User: The target is a bacterial polyketide cyclase, or possibly one domain of it.
Target sequence: MSGRATVDISQRIMAPAGSVASYLSDFRNARNWMVGVEEIEDLGGDAYRLHLESPVGRLRPEARVVERSGGRIRWVYTSTVEGGGTVEVRPEGEGCCTVRYTGSFAPEGAVLRRAARLAGMERFARRNGERSLVRLKALMEAGRYR
Starting minibinder: NPDDPEDLVEEEYSSEAREVLRELKKELRKLRRAGRVGPLAELIEVLARGIALHPDENIPGNVEAHRAVADFFA

The two are predicted to dock like this:
Amino acid sequence: MSGRATVDISQRIMAPAGSVASYLSDFRNARNWMVGVEEIEDLGGDAYRLHLESPVGRLRPEARVVERSGGRIRWVYTSTVEGGGTVEVRPEGEGCCTVRYTGSFAPEGAVLRRAARLAGMERFARRNGERSLVRLKALMEAGRYR
Amino acid sequence: NPDDPEDLVEEEYSSEAREVLRELKKELRKLRRAGRVGPLAELIEVLARGIALHPDENIPGNVEAHRAVADFFA
């Protein structure tokens, strides 16, 4: 699986699972919690274009949400890379939940996959995902469900 | 390429990294000649800069490495 980045991370959030799930179900809200996302364009038909900014440059991948139910949202990338991600909310009693992000993605082609491995794409994605979930935690715990 | 910056010297990049950077430059030139400057070109540039930054803690990126890669792809 050379050149494929995989992420499986979790974050406990002291907020009701229903509130967190509702927030996540609108993929456009990711502009508020995903690190590096400057903008999300709604292309219609559950398709979106993300405007990603990073220290090494800009990317504009397109994604399609393919599942949205029961505290779970799953998408696939339709440009730039192949792969996708899932964010899932698991209740942990009253006022608490755990959010799990799993993702897998790779550029197409052997050269670009070697480049992704050498660039440390998986490590970068993991650290960015962890930072994003911490941001989501901060947003949800700030009393958003008033 | 006689205009390639000397900062891509062997002491600063592994053989594999240098090979991949040259292949990325070839691919980027092909896309630019074909008028295709969209998402794939952006990905190539991001990957090349990522290699130059060496986000691995053992080889942290720096301004000069970043500039060298930018010059290499100019």
What is the site like?

Reply: It combines a helical stretch, from V111 to R123, with a neighbouring patch around V56, L59, R60 and T80. Arginines border its hydrophobic surface, and the binder faces it with its first two helices. All structures and binding changes here are computed, not measured.

User: I'll call the best design so far the incumbent. Mutations are in the binder, and the residues they touch are the target's. E16 forms salt bridges with R114 and R117 and lies against L118. Does the E16Y variant hold on more tightly?

Reply: Seemingly not; its predicted grip loosens greatly, and no reliable binding arrangement emerges. Tyrosine is bulkier and uncharged, so it probably cannot replace glutamate beside those arginines.

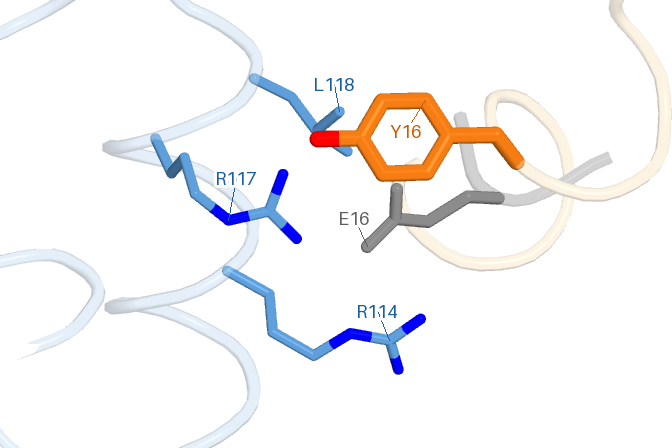
Overlay of E16Y near target R114, R117 and L118, with the old side chain gray, the new one orange and target residues blue. These views use one predicted model apiece and draw its polar contacts as dashes; only those that persist from model to model count as bonds in the text.

User: Take A17E, L53F, D56Y and E57A together. A17 grazes L118, L53 grazes V56, and both acids pair with R123. Is this variant stronger or weaker?

Reply: Neither; it is predicted to be about on par. E17 now rests against L118 and F53 against V56, while Y56 and A57 make no lasting contact. Either the added packing offsets the lost salt bridges, or neither matters much. The starting design stays.

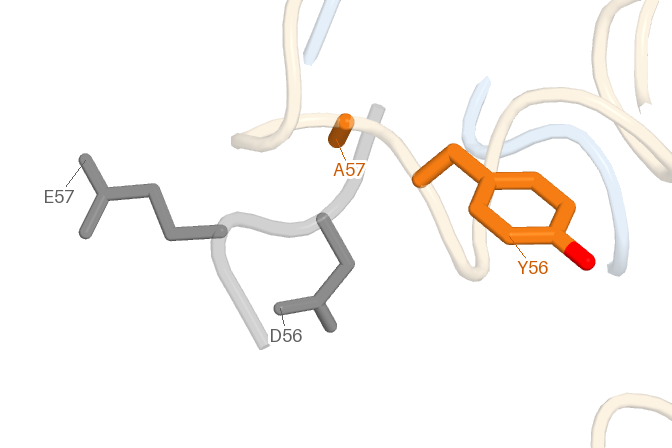
Overlay of D56Y and E57A, with no target residue close enough to draw.

User: N1, at the binder's tip, has no steady partner. How does the N1S variant bind?

Reply: Much as the incumbent does, in the model. Serine also stays clear of the target, so there is little to gain, and it is not kept.

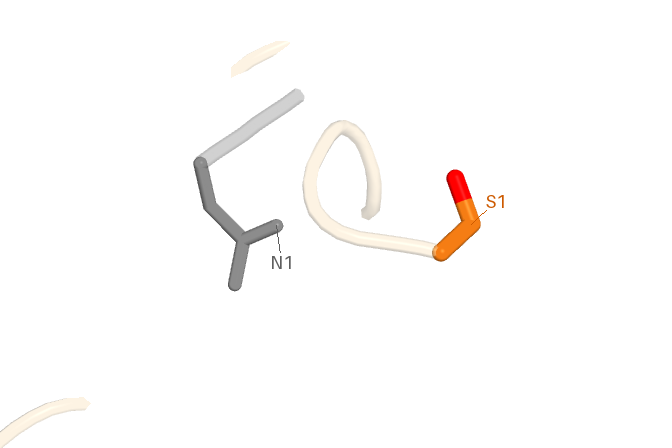
Overlay of N1S, with no target residue within drawing range.

User: Consider D4S, L53A, H54V and R67Q. Only L53 reaches the target, brushing V56. Would they help or hurt?

Reply: They are predicted to help, and this variant becomes the incumbent. None of the new side chains touches the target consistently, so contacts don't explain the gain, and no single mutation can take the credit.

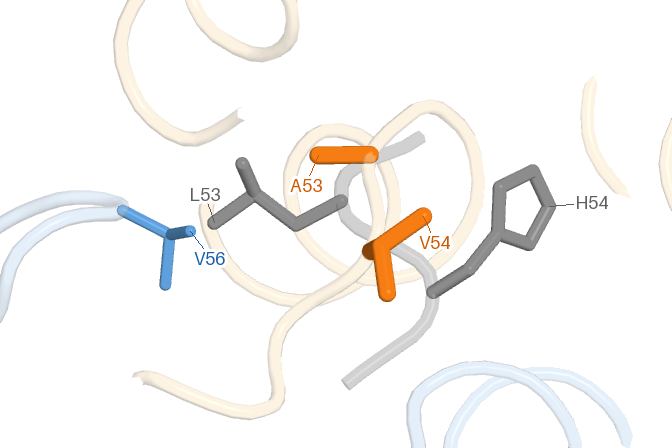
Close-up of H54V and L53A with target V56.

User: E42, in helix 2, forms a salt bridge with R60 and a hydrogen bond to its backbone. Does E42I give a tighter hold?

Reply: Seemingly not; the computed hold is far looser. I42 lies against G57 and L59, but the binder shifts. Its V46 loses G57 and L59, and its R49 loses a hydrogen bond to the backbone of V56. The glutamate likely keeps this helix in register through polar bonds that isoleucine cannot make.

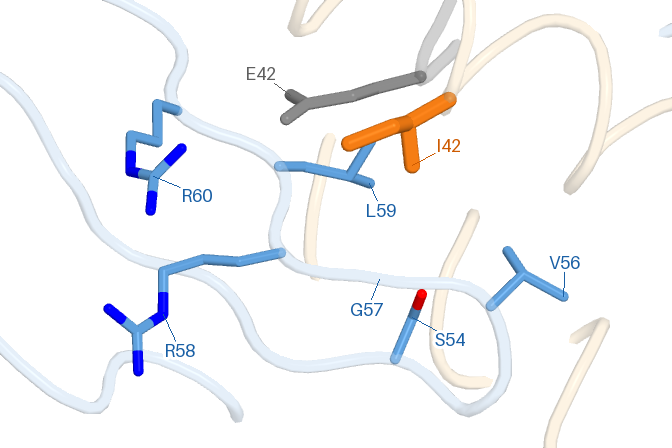
Close-up of E42I with target S54 and V56 through R60.

User: What about P39Q, L47G, E57D and H66W? L47 sits against L112, A115 and A116. P39 just reaches T80, E57 just reaches R127, and H66 has no steady partner. Stronger or weaker?

Reply: Much weaker by prediction, with no dependable placement on the target. L47G is a natural suspect, since glycine removes hydrophobic packing and destabilizes helices, but the other mutations could contribute.

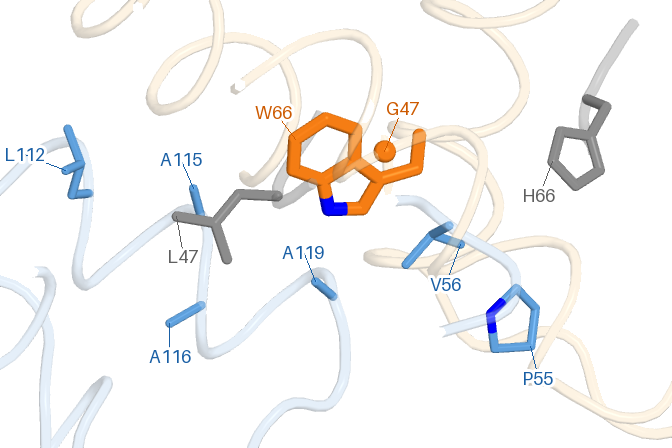
Overlay of L47G and H66W with target residues including L112, A115 and A116.

User: Y13, in helix 1, leans on L118. Describe how the Y13R variant binds.

Reply: It is expected to bind about as well as the incumbent, which stays. R13 hydrogen-bonds to the backbone of L118, apparently an even trade for the ring's packing.

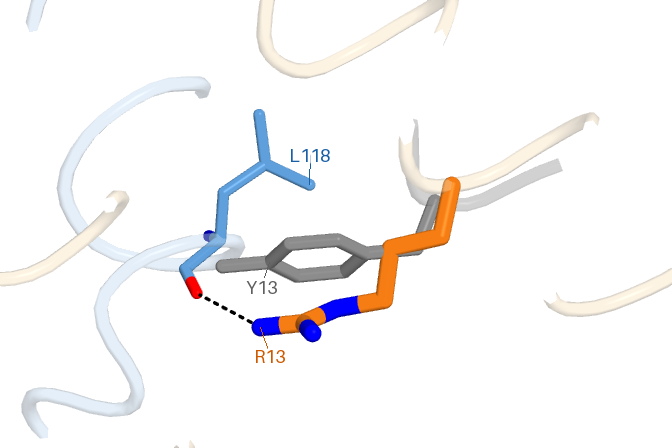
Close-up of Y13R beside target L118.

User: Now E6D, Y13D, L24F and R49Y. E6 pairs with R123, Y13 touches L118, and L24 meets L112 and A115. R49 lies along V56 and hydrogen-bonds to its backbone. Help or hurt?

Reply: They hurt badly in the prediction, leaving no trustworthy complex. Aspartate shortens the reach toward R123, phenylalanine may crowd the target helix, and tyrosine may miss arginine's hydrogen bond. These possibilities cannot be separated here.

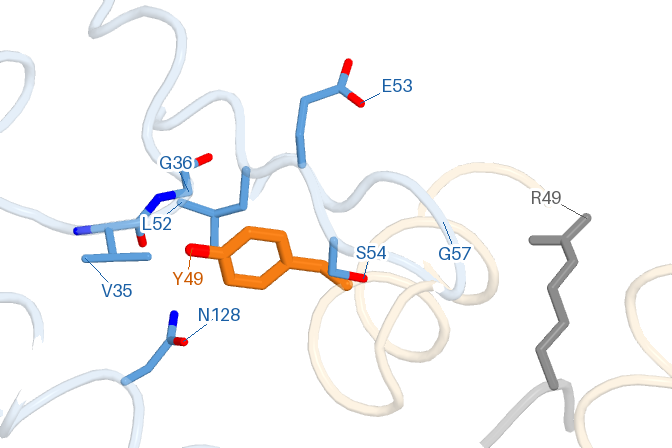
Overlay of R49Y with target residues including L52, E53, S54 and G57.

User: G50, in helix 2, lightly touches V56 and A119. Does the G50W variant grip more tightly?

Reply: Seemingly not; the modelled grip loosens. Yet W50 contacts V56, A119, M121 and F124, and hydrogen-bonds to the backbone of A119. The helix may sit too close to the target to fit so large a ring comfortably. More contact need not mean a better fit.

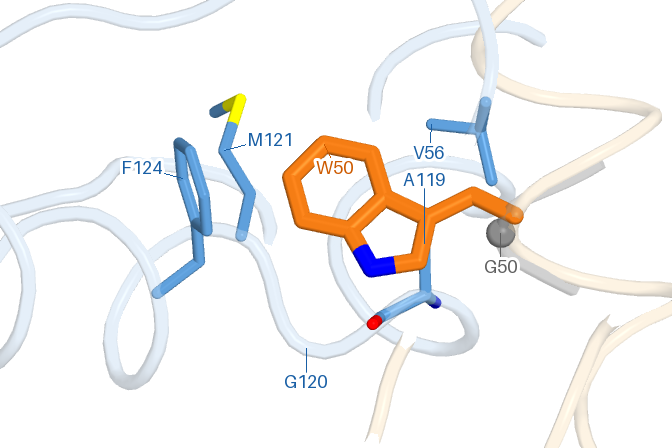
Close-up of G50W with target V56, A119, G120, M121 and F124.

User: At that same glycine by V56 and A119, is G50P stronger or weaker?

Reply: Far weaker, the model says, and it finds no convincing docking. Proline adds bulk in what looks like a tight space, and it also breaks the helix's backbone hydrogen bonding. Glycine remains.

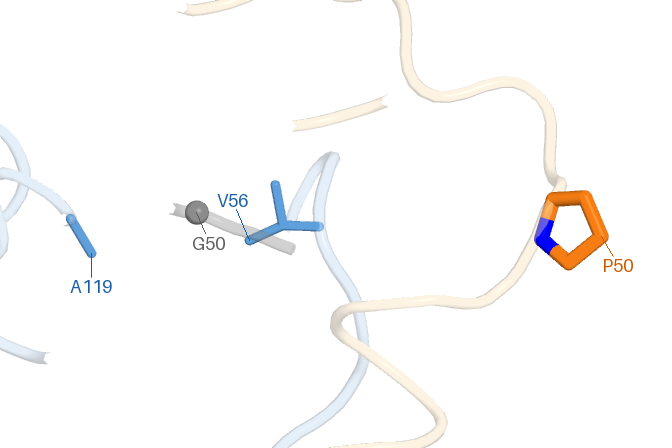
Overlay of G50P near target V56 and A119.

User: V20, in helix 1, nestles among R114, A115 and L118. How does the V20K variant compare?

Reply: It is predicted to bind far more weakly, without settling into a reliable position. Lysine probably puts a long, positive side chain into a snug hydrophobic spot, right beside the like charge of R114.

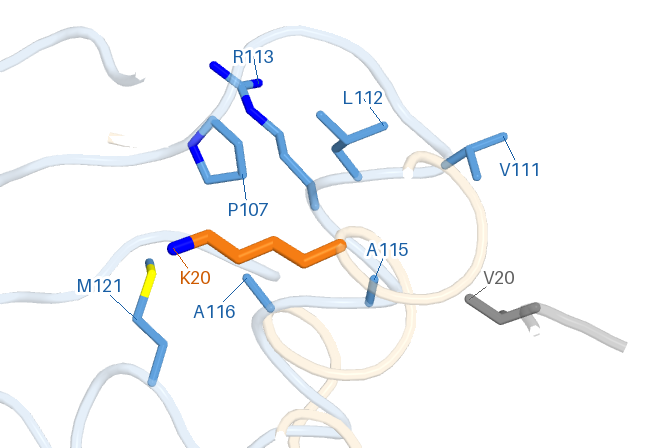
Overlay of V20K with target residues including V111, L112, A115 and A116.

User: Take P39E, E42L, D56E and H66Q. P39 skims T80, E42 bonds to R60, D56 pairs with R123, and H66 makes no lasting contact. Would these help or hurt?

Reply: They are expected to hurt greatly, and the binder's placement becomes uncertain. Losing the glutamate that pairs with R60 would fit the E42I result, though this variant doesn't isolate that mutation.

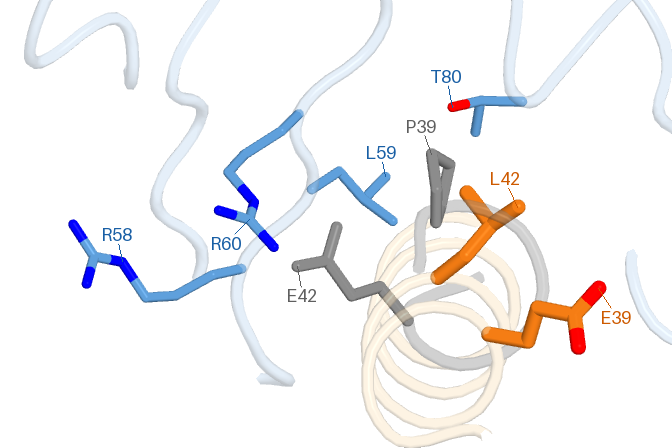
Overlay of E42L and P39E with target R58, L59, R60 and T80.

User: Consider E11A, E45L, R49G and I59Y. R49 holds V56 by packing and a backbone hydrogen bond, E45 brushes V56, and the others have no steady partners. Is the hold tighter?

Reply: Seemingly not; it loosens in the prediction. G49 and L45 only graze V56, while A11 and Y59 stay off the target. Losing arginine's contacts is a plausible cause, as is a floppier helix, but R49G does not come alone.

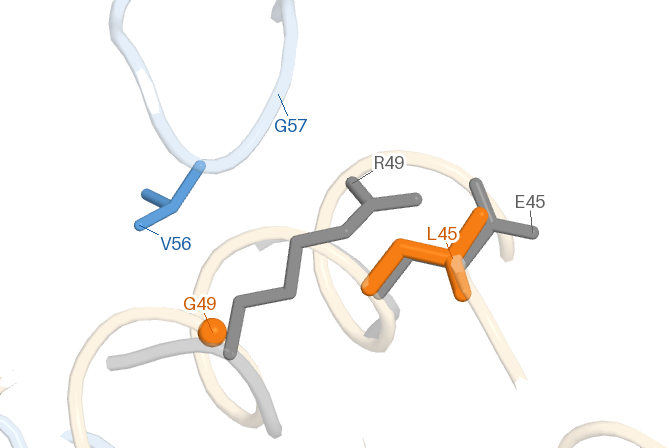
Close-up of R49G and E45L with target V56 and G57.

User: The binder's P55, late in helix 2, makes a glancing contact with A119. Is P55V stronger or weaker?

Reply: Much stronger, as computed, and it becomes the incumbent. V55 has no steady target contact, so the benefit is presumably indirect. Removing proline's backbone constraint may let the end of the helix seat its neighbours better.

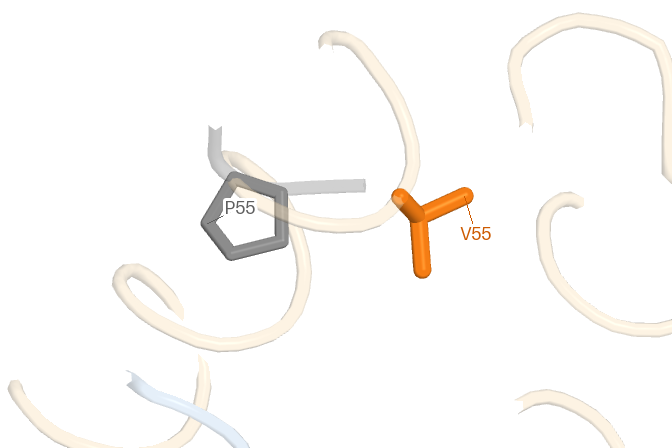
Overlay of P55V, with no target residue near enough to show.

User: Now E23M, I44V, L47E and I51H. E23 touches V111 and I44 touches L112. L47 covers L112, A115 and A116, and I51 covers A115, L118 and A119. How does this variant bind?

Reply: Far more weakly than the incumbent, by prediction, with no credible bound arrangement. Putting charged or polar groups at 47 and 51 likely spoils the hydrophobic face, although the blame cannot be assigned to one mutation.

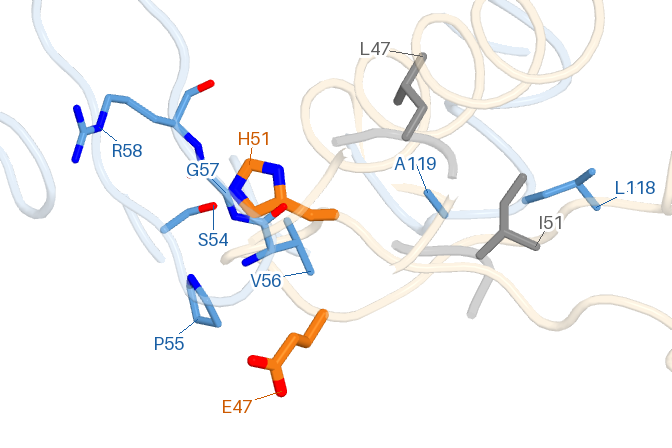
Overlay of L47E and I51H with target residues including V56, L118 and A119.

User: L43, in helix 2, lies against L59, T80 and L112. Would L43I help or hurt?

Reply: Neither, really, in the model, so leucine stays. I43 keeps L59 and T80 but loses L112. A similarly sized hydrophobic side chain appears sufficient.

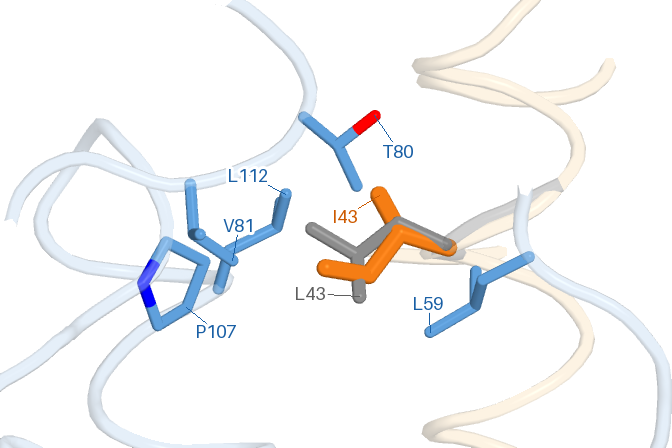
Close-up of L43I with target L59, T80, V81, P107 and L112.

User: Take E6L, E16L, E23L and L47H. E6 pairs with R123, E16 pairs with R114 and touches L118, E23 meets V111, and L47 rests on L112, A115 and A116. Does this variant hold on more tightly?

Reply: Seemingly not; the predicted grip is far looser, and the binder docks differently. L16 moves to the target's P55, A119, G120, M121 and F124, and L23 to A115, L118 and A119. H47 keeps only L112, and L6 has no steady partner. The acids may help orient the binder, though the histidine could also displace it.

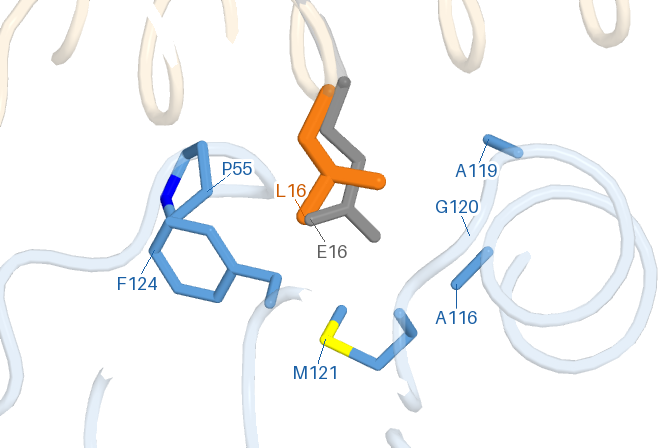
Overlay of E16L with target P55, A116, A119, G120, M121 and F124.

User: Which design comes out best overall?

Reply: The one carrying D4S, L53A, H54V, P55V and R67Q. It is predicted to bind far better than the start, with a confidently modelled interface. Of its new residues, only V54 makes steady contact, resting against the target's A119.
Final sequence: NPDSPEDLVEEEYSSEAREVLRELKKELRKLRRAGRVGPLAELIEVLARGIAAVVDENIPGNVEAHQAVADFFA

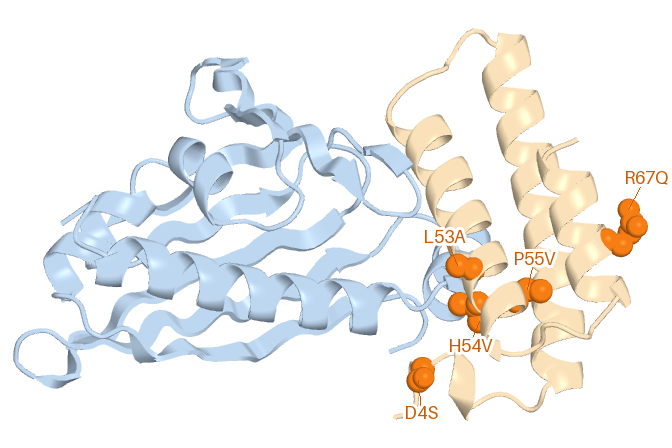
The final complex, with the target pale blue, the binder pale orange and side chains that differ from the start as orange spheres.

User: So what does this target want from a binder?

Reply: The predictions favor a compact hydrophobic face edged with charges. Binder V20, L24, I44, L47 and I51 cover the target helix between V111 and A119, while L43 and V46 cover the patch around L59. Around them, the models favor glutamate at 16 for target R114 and at 42 for R60. Binder E19 and E6 add salt bridges to R114 and R123, and R49 reaches the backbone of V56, though none of these three is tested alone.

Position 13 accepts tyrosine or arginine, and 43 accepts leucine or isoleucine. Glycine is favored at 50, and valine over proline at 55. The predictions argue against lysine at 20, tryptophan or proline at 50, and trading the acids at 16 or 42 for hydrophobic side chains. Every variant that replaces L47 also fares badly, always alongside other mutations, so leucine is the safer choice there.